A lone glutamate stood out in the binding site, the only acidic residue on a helical surface made up largely of nonpolar side chains and arginines. The target was an acyl-CoA dehydrogenase/oxidase C-terminal domain-containing protein from Dactylosporangium siamense, and the binder was a helical minibinder of 66 residues.

Target sequence: MPLHAALAAESVGVARAALRVTVEHLRTRTQFGVPLATFQALRHRVADLHVQLEQAVSSVWFALDTAGTPEFATAAPLAKLIATEAAYTVTRASIQLLGGIGFTWEHDAHRYLKRATANRLLAGDPVTLRRRLLSRSDL

Starting binder: SREEIRRRFEAAASRALERAGPSSPDEGWEVLREAFLEFLEENGFTPEEILDVAEINFDFYDRVYP

Backbone model:
Amino acid sequence: MPLHAALAAESVGVARAALRVTVEHLRTRTQFGVPLATFQALRHRVADLHVQLEQAVSSVWFALDTAGTPEFATAAPLAKLIATEAAYTVTRASIQLLGGIGFTWEHDAHRYLKRATANRLLAGDPVTLRRRLLSRSDL
Amino acid sequence: SREEIRRRFEAAASRALERAGPSSPDEGWEVLREAFLEFLEENGFTPEEILDVAEINFDFYDRVYP
Repeated sequence: MPLHAALAAESVGVARAALRVTVEHLRTRTQFGVPLATFQALRHRVADLHVQLEQAVSSVWFALDTAGTPEFATAAPLAKLIATEAAYTVTRASIQLLGGIGFTWEHDAHRYLKRATANRLLAGDPVTLRRRLLSRSDL
Repeated sequence: SREEIRRRFEAAASRALERAGPSSPDEGWEVLREAFLEFLEENGFTPEEILDVAEINFDFYDRVYP
């Protein structure tokens, strides 16, 4: 599996794990005592993260489906860009969300954020990849 | 099934860690990334299954290196 597609799939895995842990803790904490407005704000933020994660999932699916075709040369780095940004966003947002309800995820969160950050920089940082993708689209 | 895939992958991942004997969580992750890639090459997984294994791998890493 080419490196960009592998990093993209891995990053979705990190993001899915982070969001699952976050939702589990939010559900437990909100079950017994947050104001209604706070509950709705948390649900809205989680829904936005799910949307971004689903966009990343779709981009990885497309890249994997185009393997062995000319489209893969663009689809794989695009999937890597989208998926690593999603993992970074989800892991940071998870820390903020849990911190906002008094749960310090700090001890466990560093492993998630470290992987998301490392993958974001491996095999082309976001600036480098965006430049390469724009250069190809000028064809 | 997803549960069967999990059991198969975690067995392979455990064996990879035992063989490599990593001395840090970072080295452990590199071993598990390689185990992930090898597992996918040995099996004709769909994109959905590939993404499931990716999450399983990170969950395994998180449990082994708390």

The binder's second helix faced that glutamate, the target's Glu10, while its third helix ran from the target's Trp61 and Leu64 past Arg16 and Arg20 to Arg111 and Tyr112. All structures and binding effects came from evaluating computer models, and none was measured. Each mutant carried a substitution in the binder and was compared with the parent, meaning the best design up to that point.

## Arg33Asn

Should Arg33Asn be made, the prediction ran, recognition of the target would deteriorate sharply. In the parent, Arg33 on the second helix formed a salt bridge with the target's Glu10 and a hydrogen bond to Asn119, despite lying near the like charge of Arg115. The mutant could not be placed reliably on the target. Asparagine is short and neutral, so it probably could not replace the ion pair.

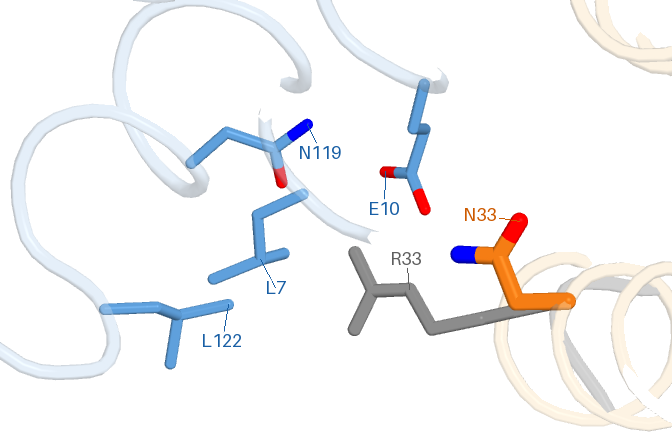
Arg33Asn laid onto the parent's pose, with the old side chain in gray, the new one in orange, and the target's Leu7, Glu10, Asn119 and Leu122 in blue. In every panel, a dashed line is a polar contact in that particular model; only those that persist from model to model count as bonds in the text.

## Asp62Asn

The Asp62Asn mutant was assessed next, and its predicted binding was much stronger than the parent's. Asp62, on the third helix, had a salt bridge with the target's Arg111 and both hydrogen-bonded to and rested against Tyr112. Asparagine kept the packing but gave up that hydrogen bond, and it met Arg111 through a hydrogen bond instead of an ion pair. These contacts did not explain so large a gain, though a neutral amide may cost less to remove from water than a carboxylate. This mutant became the parent.

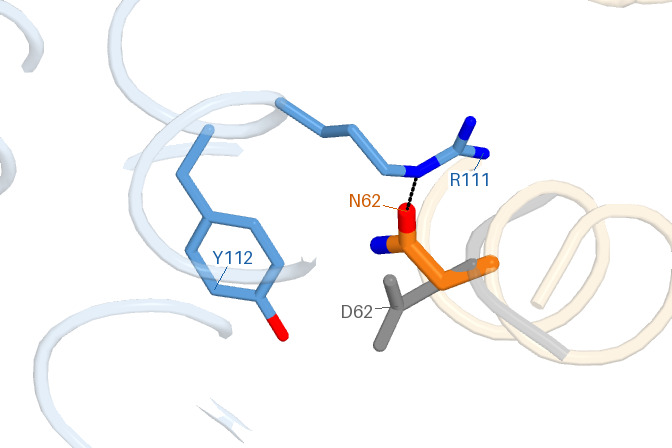
Asp62Asn beside the target's Arg111 and Tyr112.

## Trp29Met

In the Trp29Met mutant, the binder's modelled hold on the target was weaker. Trp29, on the second helix, lay against the target's Glu10 and Arg115. Methionine touched the same pair, and the binder's Arg33, Phe36 and Leu37 even added packing around the target's Ala6 and Leu7. A flat aromatic ring presumably suited the position better than a flexible chain, since such rings stack well against arginine. Tryptophan stayed.

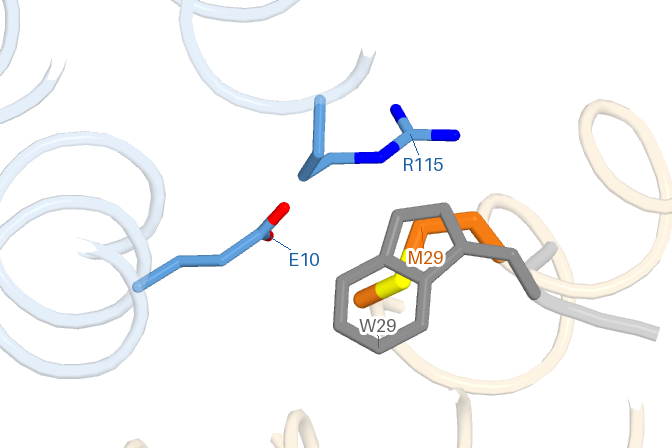
Trp29Met with the target's Glu10 and Arg115.

## Ala54Gly

The computed effect of Ala54Gly on binding was detrimental. Ala54, on the third helix, only grazed the target's Ala9, Glu10 and Gly13, and glycine lost the touch on Glu10. New packing by the binder's Arg33 and Phe36 did not compensate. The methyl group may have filled a small space, and glycine also tends to destabilize a helix. The substitution was dropped.

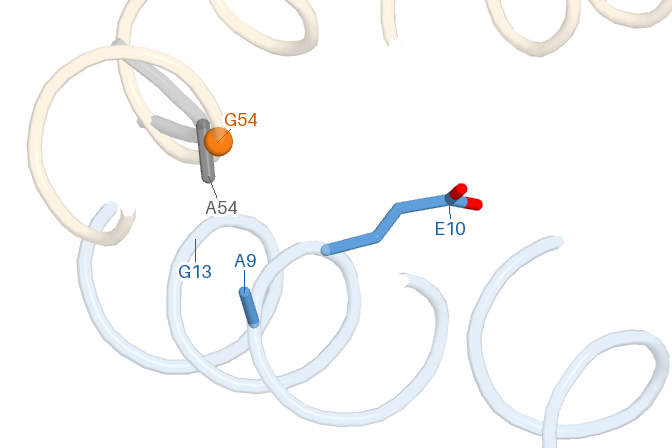
Ala54Gly opposite the target's Ala9, Glu10 and Gly13.

## Glu55Thr

With Glu55Thr, recognition of the target was expected to deteriorate. Glu55, on the third helix, lay along the target's Arg16 and formed a salt bridge with Arg20. Threonine kept the contact with Arg16, and the binder's Ala54 settled against the target's Ala9, but the bridge was gone. Losing a negative charge beside two arginines was the likely cost, and glutamate was retained.

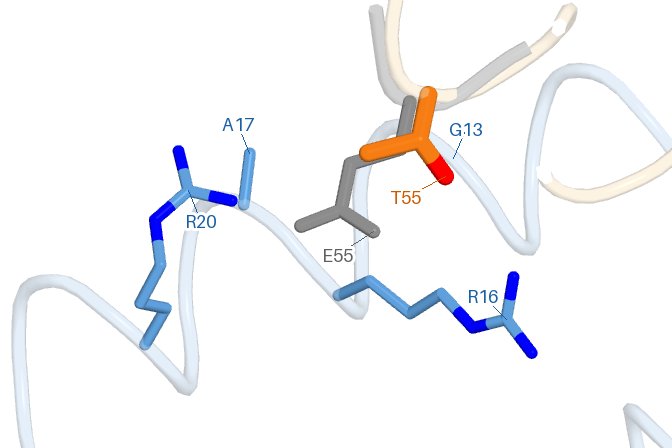
Glu55Thr near the target's Gly13, Arg16, Ala17 and Arg20.

## Ala54Met

For the Ala54Met mutant, predicted binding was far weaker than the parent's. Where alanine had lightly touched the target's Ala9, Glu10 and Gly13, methionine left the model without a trustworthy bound arrangement. The helices probably approached too closely here to admit a long side chain. Alanine, favored over both a smaller and a larger residue, remained.

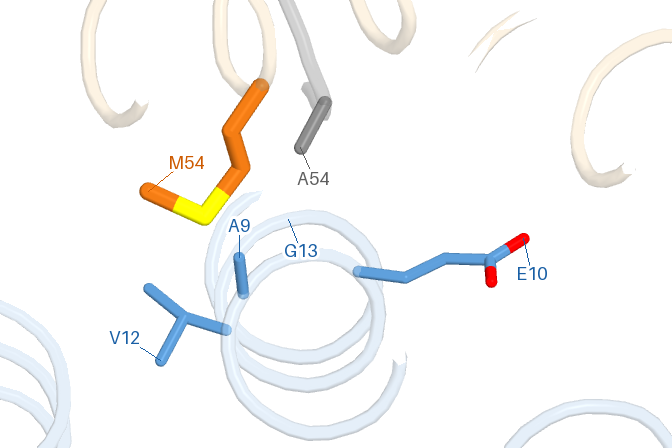
Ala54Met with the target's Ala9, Glu10, Val12 and Gly13.

## Glu48Lys

In the Glu48Lys mutant, the binder's computed hold was essentially unchanged. Both side chains rested on the target's Trp61 from the third helix. Since reversing the charge made little difference, the contact probably relied on the methylene groups that glutamate and lysine share. The parent was kept.

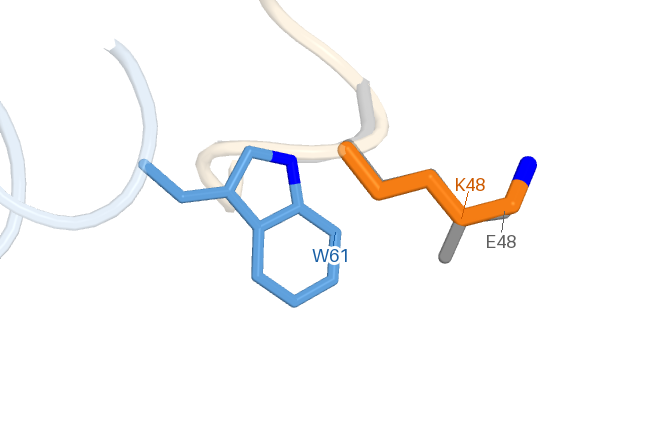
Glu48Lys against the target's Trp61.

## Asp59Leu

The predicted effect of Asp59Leu was neutral. On the third helix, aspartate's salt bridge with the target's Arg20 gave way to leucine's packing on Ala17. Elsewhere, the binder's Trp29 gained a hydrogen bond to the target's Glu10, and Glu55 made contact with Gly13. The gains may have offset the loss, or the bridge may have mattered little while Glu55 also served Arg20. Leucine was not adopted.

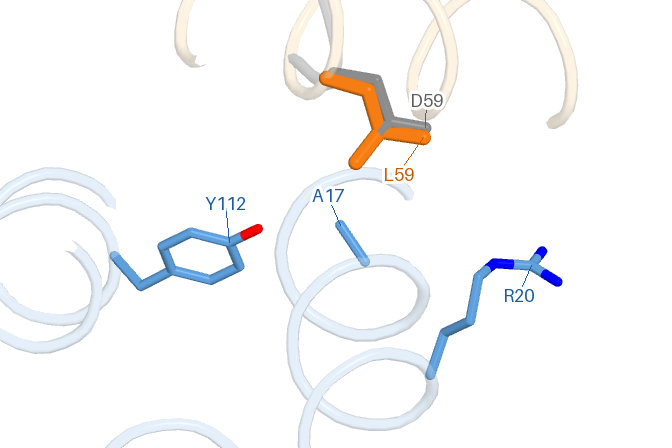
Asp59Leu among the target's Ala17, Arg20 and Tyr112.

## Trp29Tyr

Should Trp29Tyr be made, the models indicated, recognition would continue much as before. Like tryptophan, tyrosine lay against the target's Glu10 and Arg115, and it added a hydrogen bond to Glu10 without a clear benefit. Set beside the methionine result, this suggested that an aromatic face was the useful feature. The parent kept tryptophan.

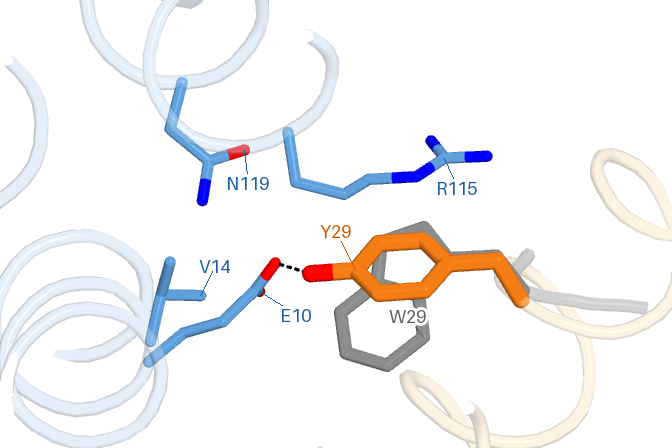
Trp29Tyr with the target's Glu10, Val14, Arg115 and Asn119.

## Tyr65Phe

When the Tyr65Phe mutant was assessed, its modelled binding was on par with the parent's. This residue, in the loop ending the binder, hydrogen-bonded to the target's Arg111 through its backbone. Phenylalanine did the same, so the hydroxyl appeared dispensable. The parent did not change.

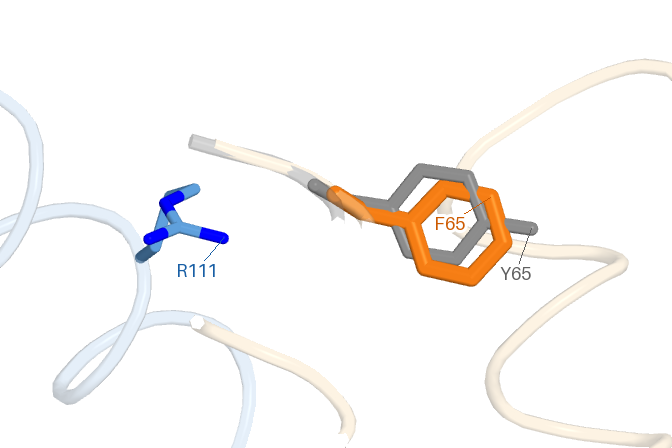
Tyr65Phe beside the target's Arg111.

## Asn62Gly

In the Asn62Gly mutant, the binder's predicted hold was weaker. Asparagine had hydrogen-bonded to the target's Arg111 and packed against Tyr112, whereas glycine merely brushed Arg111. An uncharged residue was apparently not enough, and the amide side chain seemed to contribute in its own right. Asparagine stayed.

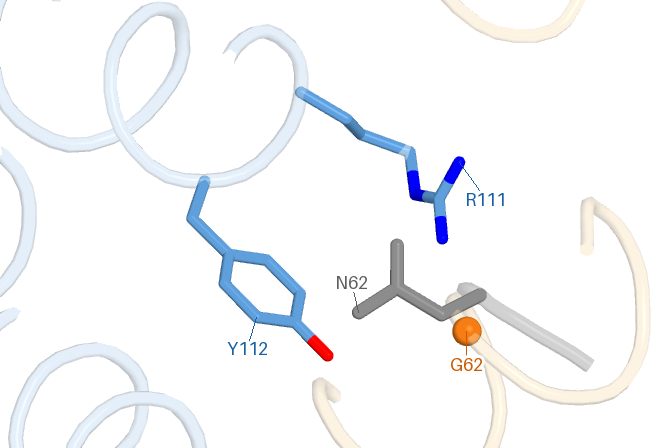
Asn62Gly with the target's Arg111 and Tyr112.

## Arg33Leu

The modelled effect of Arg33Leu was strongly detrimental. Leucine packed against the target's Leu7 and Glu10 but supplied neither the salt bridge to Glu10 nor the hydrogen bond to Asn119. The binder's Trp29 took up a bond to Asn119 and Phe36 gained contacts with the target's Ala6 and Ala9, while Glu55 lost its packing on Arg16. Nonpolar contact seemed a poor replacement for a countercharge to Glu10, and arginine was retained.

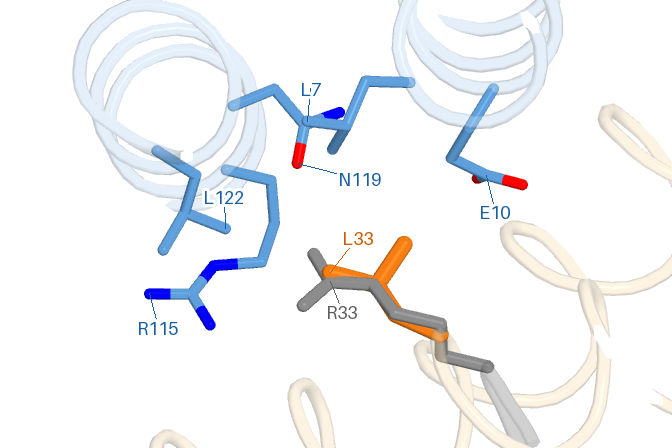
Arg33Leu among the target's Leu7, Glu10, Arg115, Asn119 and Leu122.

## Leu51Tyr

With Leu51Tyr, recognition was predicted to deteriorate severely. Leu51, on the third helix, sat in a nonpolar patch formed by the target's Ala9, Val12 and Val60. No dependable complex emerged with tyrosine, whose long, rigid ring and polar tip probably did not fit there. The substitution was discarded.

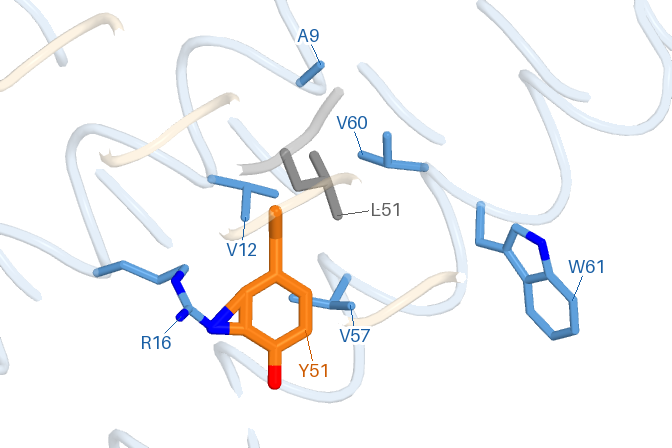
Leu51Tyr with the target's Ala9, Val12, Arg16, Val57, Val60 and Trp61.

## Arg33Asp

For the Arg33Asp mutant, computed binding fell far below the parent's. Arginine's salt bridge and hydrogen bond vanished, and aspartate placed a negative charge near the target's Glu10, where repulsion would be expected. Polar, nonpolar and acidic replacements had now all fared badly, pointing to the long, positive side chain as the feature that mattered. Arg33 remained.

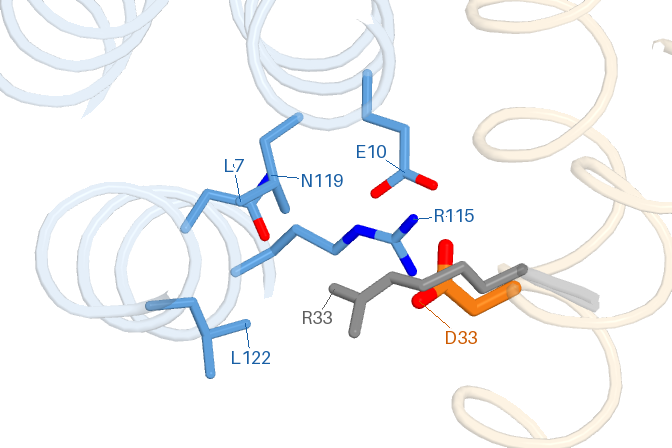
Arg33Asp near the target's Leu7, Glu10, Arg115, Asn119 and Leu122.

## Ile50Ser

In the Ile50Ser mutant, the binder's expected hold was weaker. Ile50, on the third helix, packed against the target's Met1 and Leu64, while serine made no lasting contact. A small polar residue presumably left this hydrophobic surface uncovered, and isoleucine was kept.

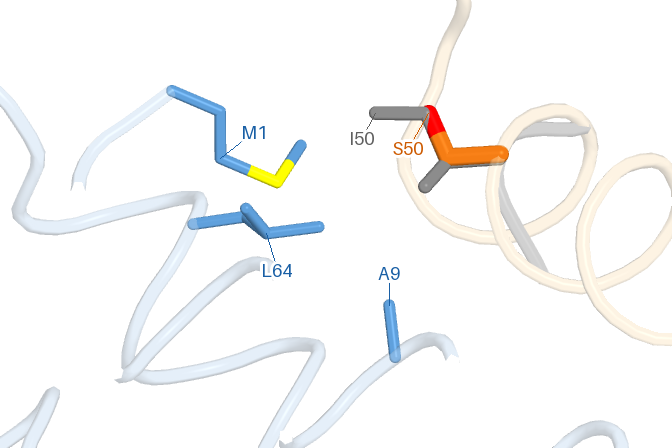
Ile50Ser with the target's Met1, Ala9 and Leu64.

## Glu55His

The predicted effect of Glu55His was heavily detrimental. Histidine packed on the target's Arg16 and Ala17 and hydrogen-bonded to Arg20 in place of glutamate's salt bridge, while the binder's Ala54 gained contact with the target's Ala9. As with threonine, the missing negative charge was the likely problem, although the contacts did not show why histidine fared worse. Glutamate stayed.

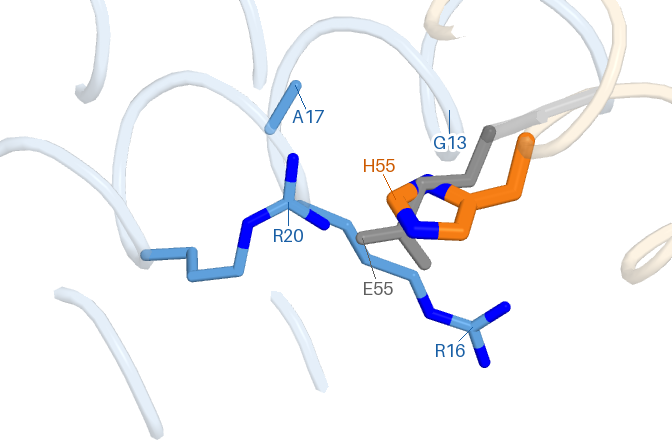
Glu55His beside the target's Gly13, Arg16, Ala17 and Arg20.

## Phe36Leu

Should Phe36Leu be made, the prediction ran, recognition would improve. Phe36, on the second helix, had scarcely reached the target's Ala6, whereas leucine packed against Ala9 and Glu10 as the whole binder shifted. The binder's Arg33 gained packing on the target's Ala6 and Leu7, and Leu37 reached Pro2. In exchange, Asp26 lost its salt bridge with the target's Lys114, Arg33 its hydrogen bond to Asn119, and Pro47 its contact with Leu64. The smaller side chain may have let the helix seat more snugly, though the benefit could not be assigned to any one contact. This mutant became the parent.

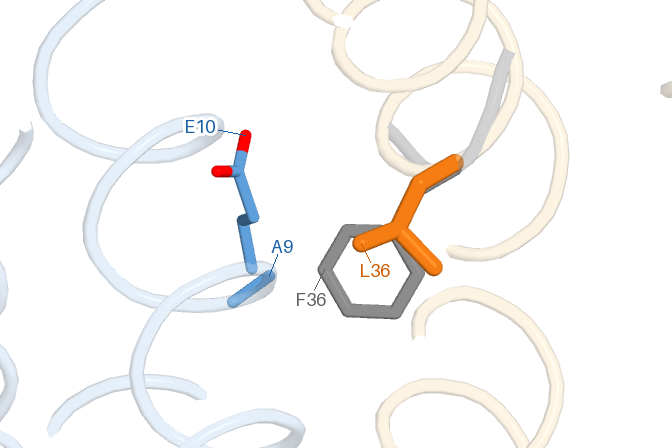
Phe36Leu with the target's Ala9 and Glu10, the old binder laid onto the new pose.

## Asp26Glu

Assessed against this parent, the Asp26Glu mutant had about equal predicted binding. Asp26, on the second helix, now only skimmed the target's Arg115, and the longer glutamate reached it to form a salt bridge. The target's Val57 also exchanged contacts with the binder's Pro47 and Ile50 for one with Leu51. The new bridge may have been too exposed to water to add much, and it was not carried forward.

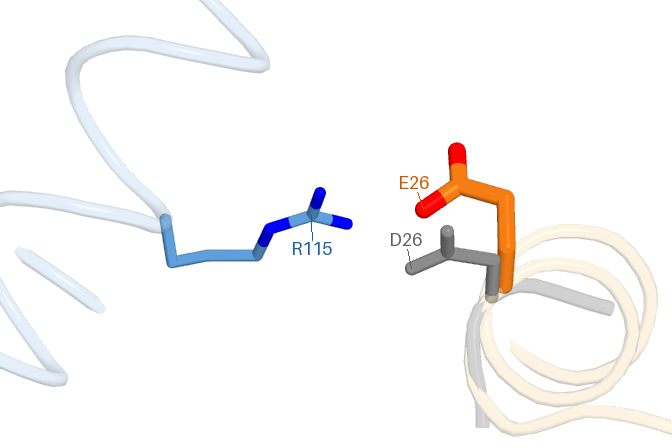
Asp26Glu beside the target's Arg115.

## Phe58Tyr

In the Phe58Tyr mutant, the binder's modelled hold was about the same. Phe58, on the third helix, covered the target's Gly13, Val14, Ala17 and Tyr112, and tyrosine kept all but Gly13. The target's Val57 again traded the binder's Pro47 and Ile50 for Leu51. The shared ring seemed to do the work, and phenylalanine was retained.

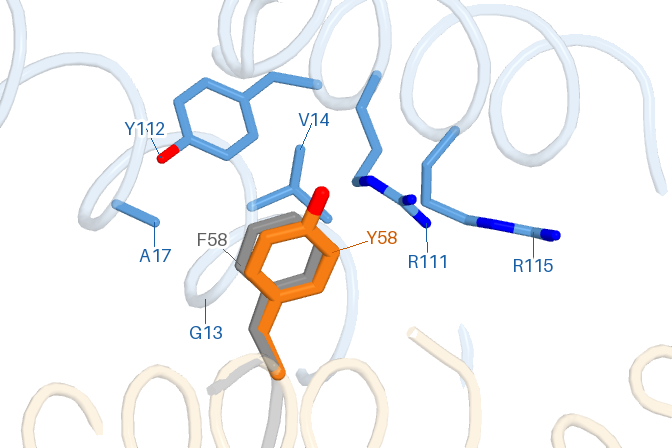
Phe58Tyr among the target's Gly13, Val14, Ala17, Arg111, Tyr112 and Arg115.

## What the predictions favored

The best design was Phe36Leu + Asp62Asn, predicted to bind far better than the starting binder, with a confidently modelled interface.

Final binder: SREEIRRRFEAAASRALERAGPSSPDEGWEVLREALLEFLEENGFTPEEILDVAEINFDFYNRVYP

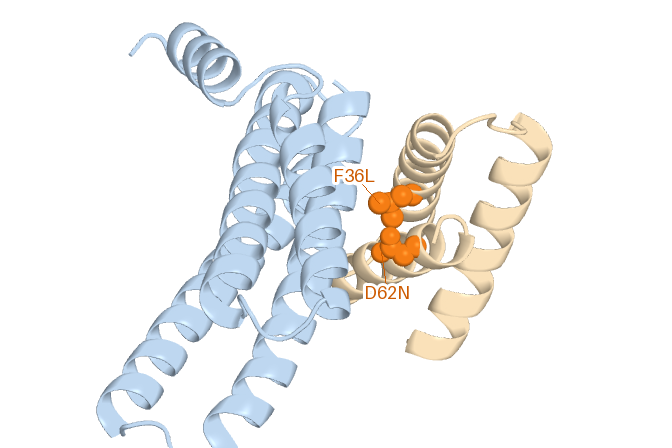
The final complex, with the target in pale blue, the binder in pale orange, and the side chains that differ from the start as orange spheres.

On the binder's second helix, the predictions favored arginine at 33 to pair with the target's Glu10, an aromatic ring at 29 against Glu10 and Arg115, and leucine over phenylalanine at 36. On the third helix, they favored isoleucine at 50 for the hydrophobic surface around the target's Leu64, leucine at 51, and alanine at 54 where space seemed tight. Further along, they favored glutamate at 55 for the target's Arg16 and Arg20, and a neutral amide at 62 for Arg111. Either phenylalanine or tyrosine served at 58. The binder's Leu37, Leu40 and Pro47 also packed on the target but were never varied.

The models argued against removing the charge at binder positions 33 or 55, adding bulk at 51 or 54, losing the ring at 29, and cutting back the side chains at 50, 54 or 62. Positions 26, 48, 59 and 65 tolerated the substitutions tried. Salt bridges were therefore not equally valuable: the computed preference was for charged partners at the target's Glu10 and Arg20, a neutral one at Arg111, and well-fitted nonpolar side chains around them.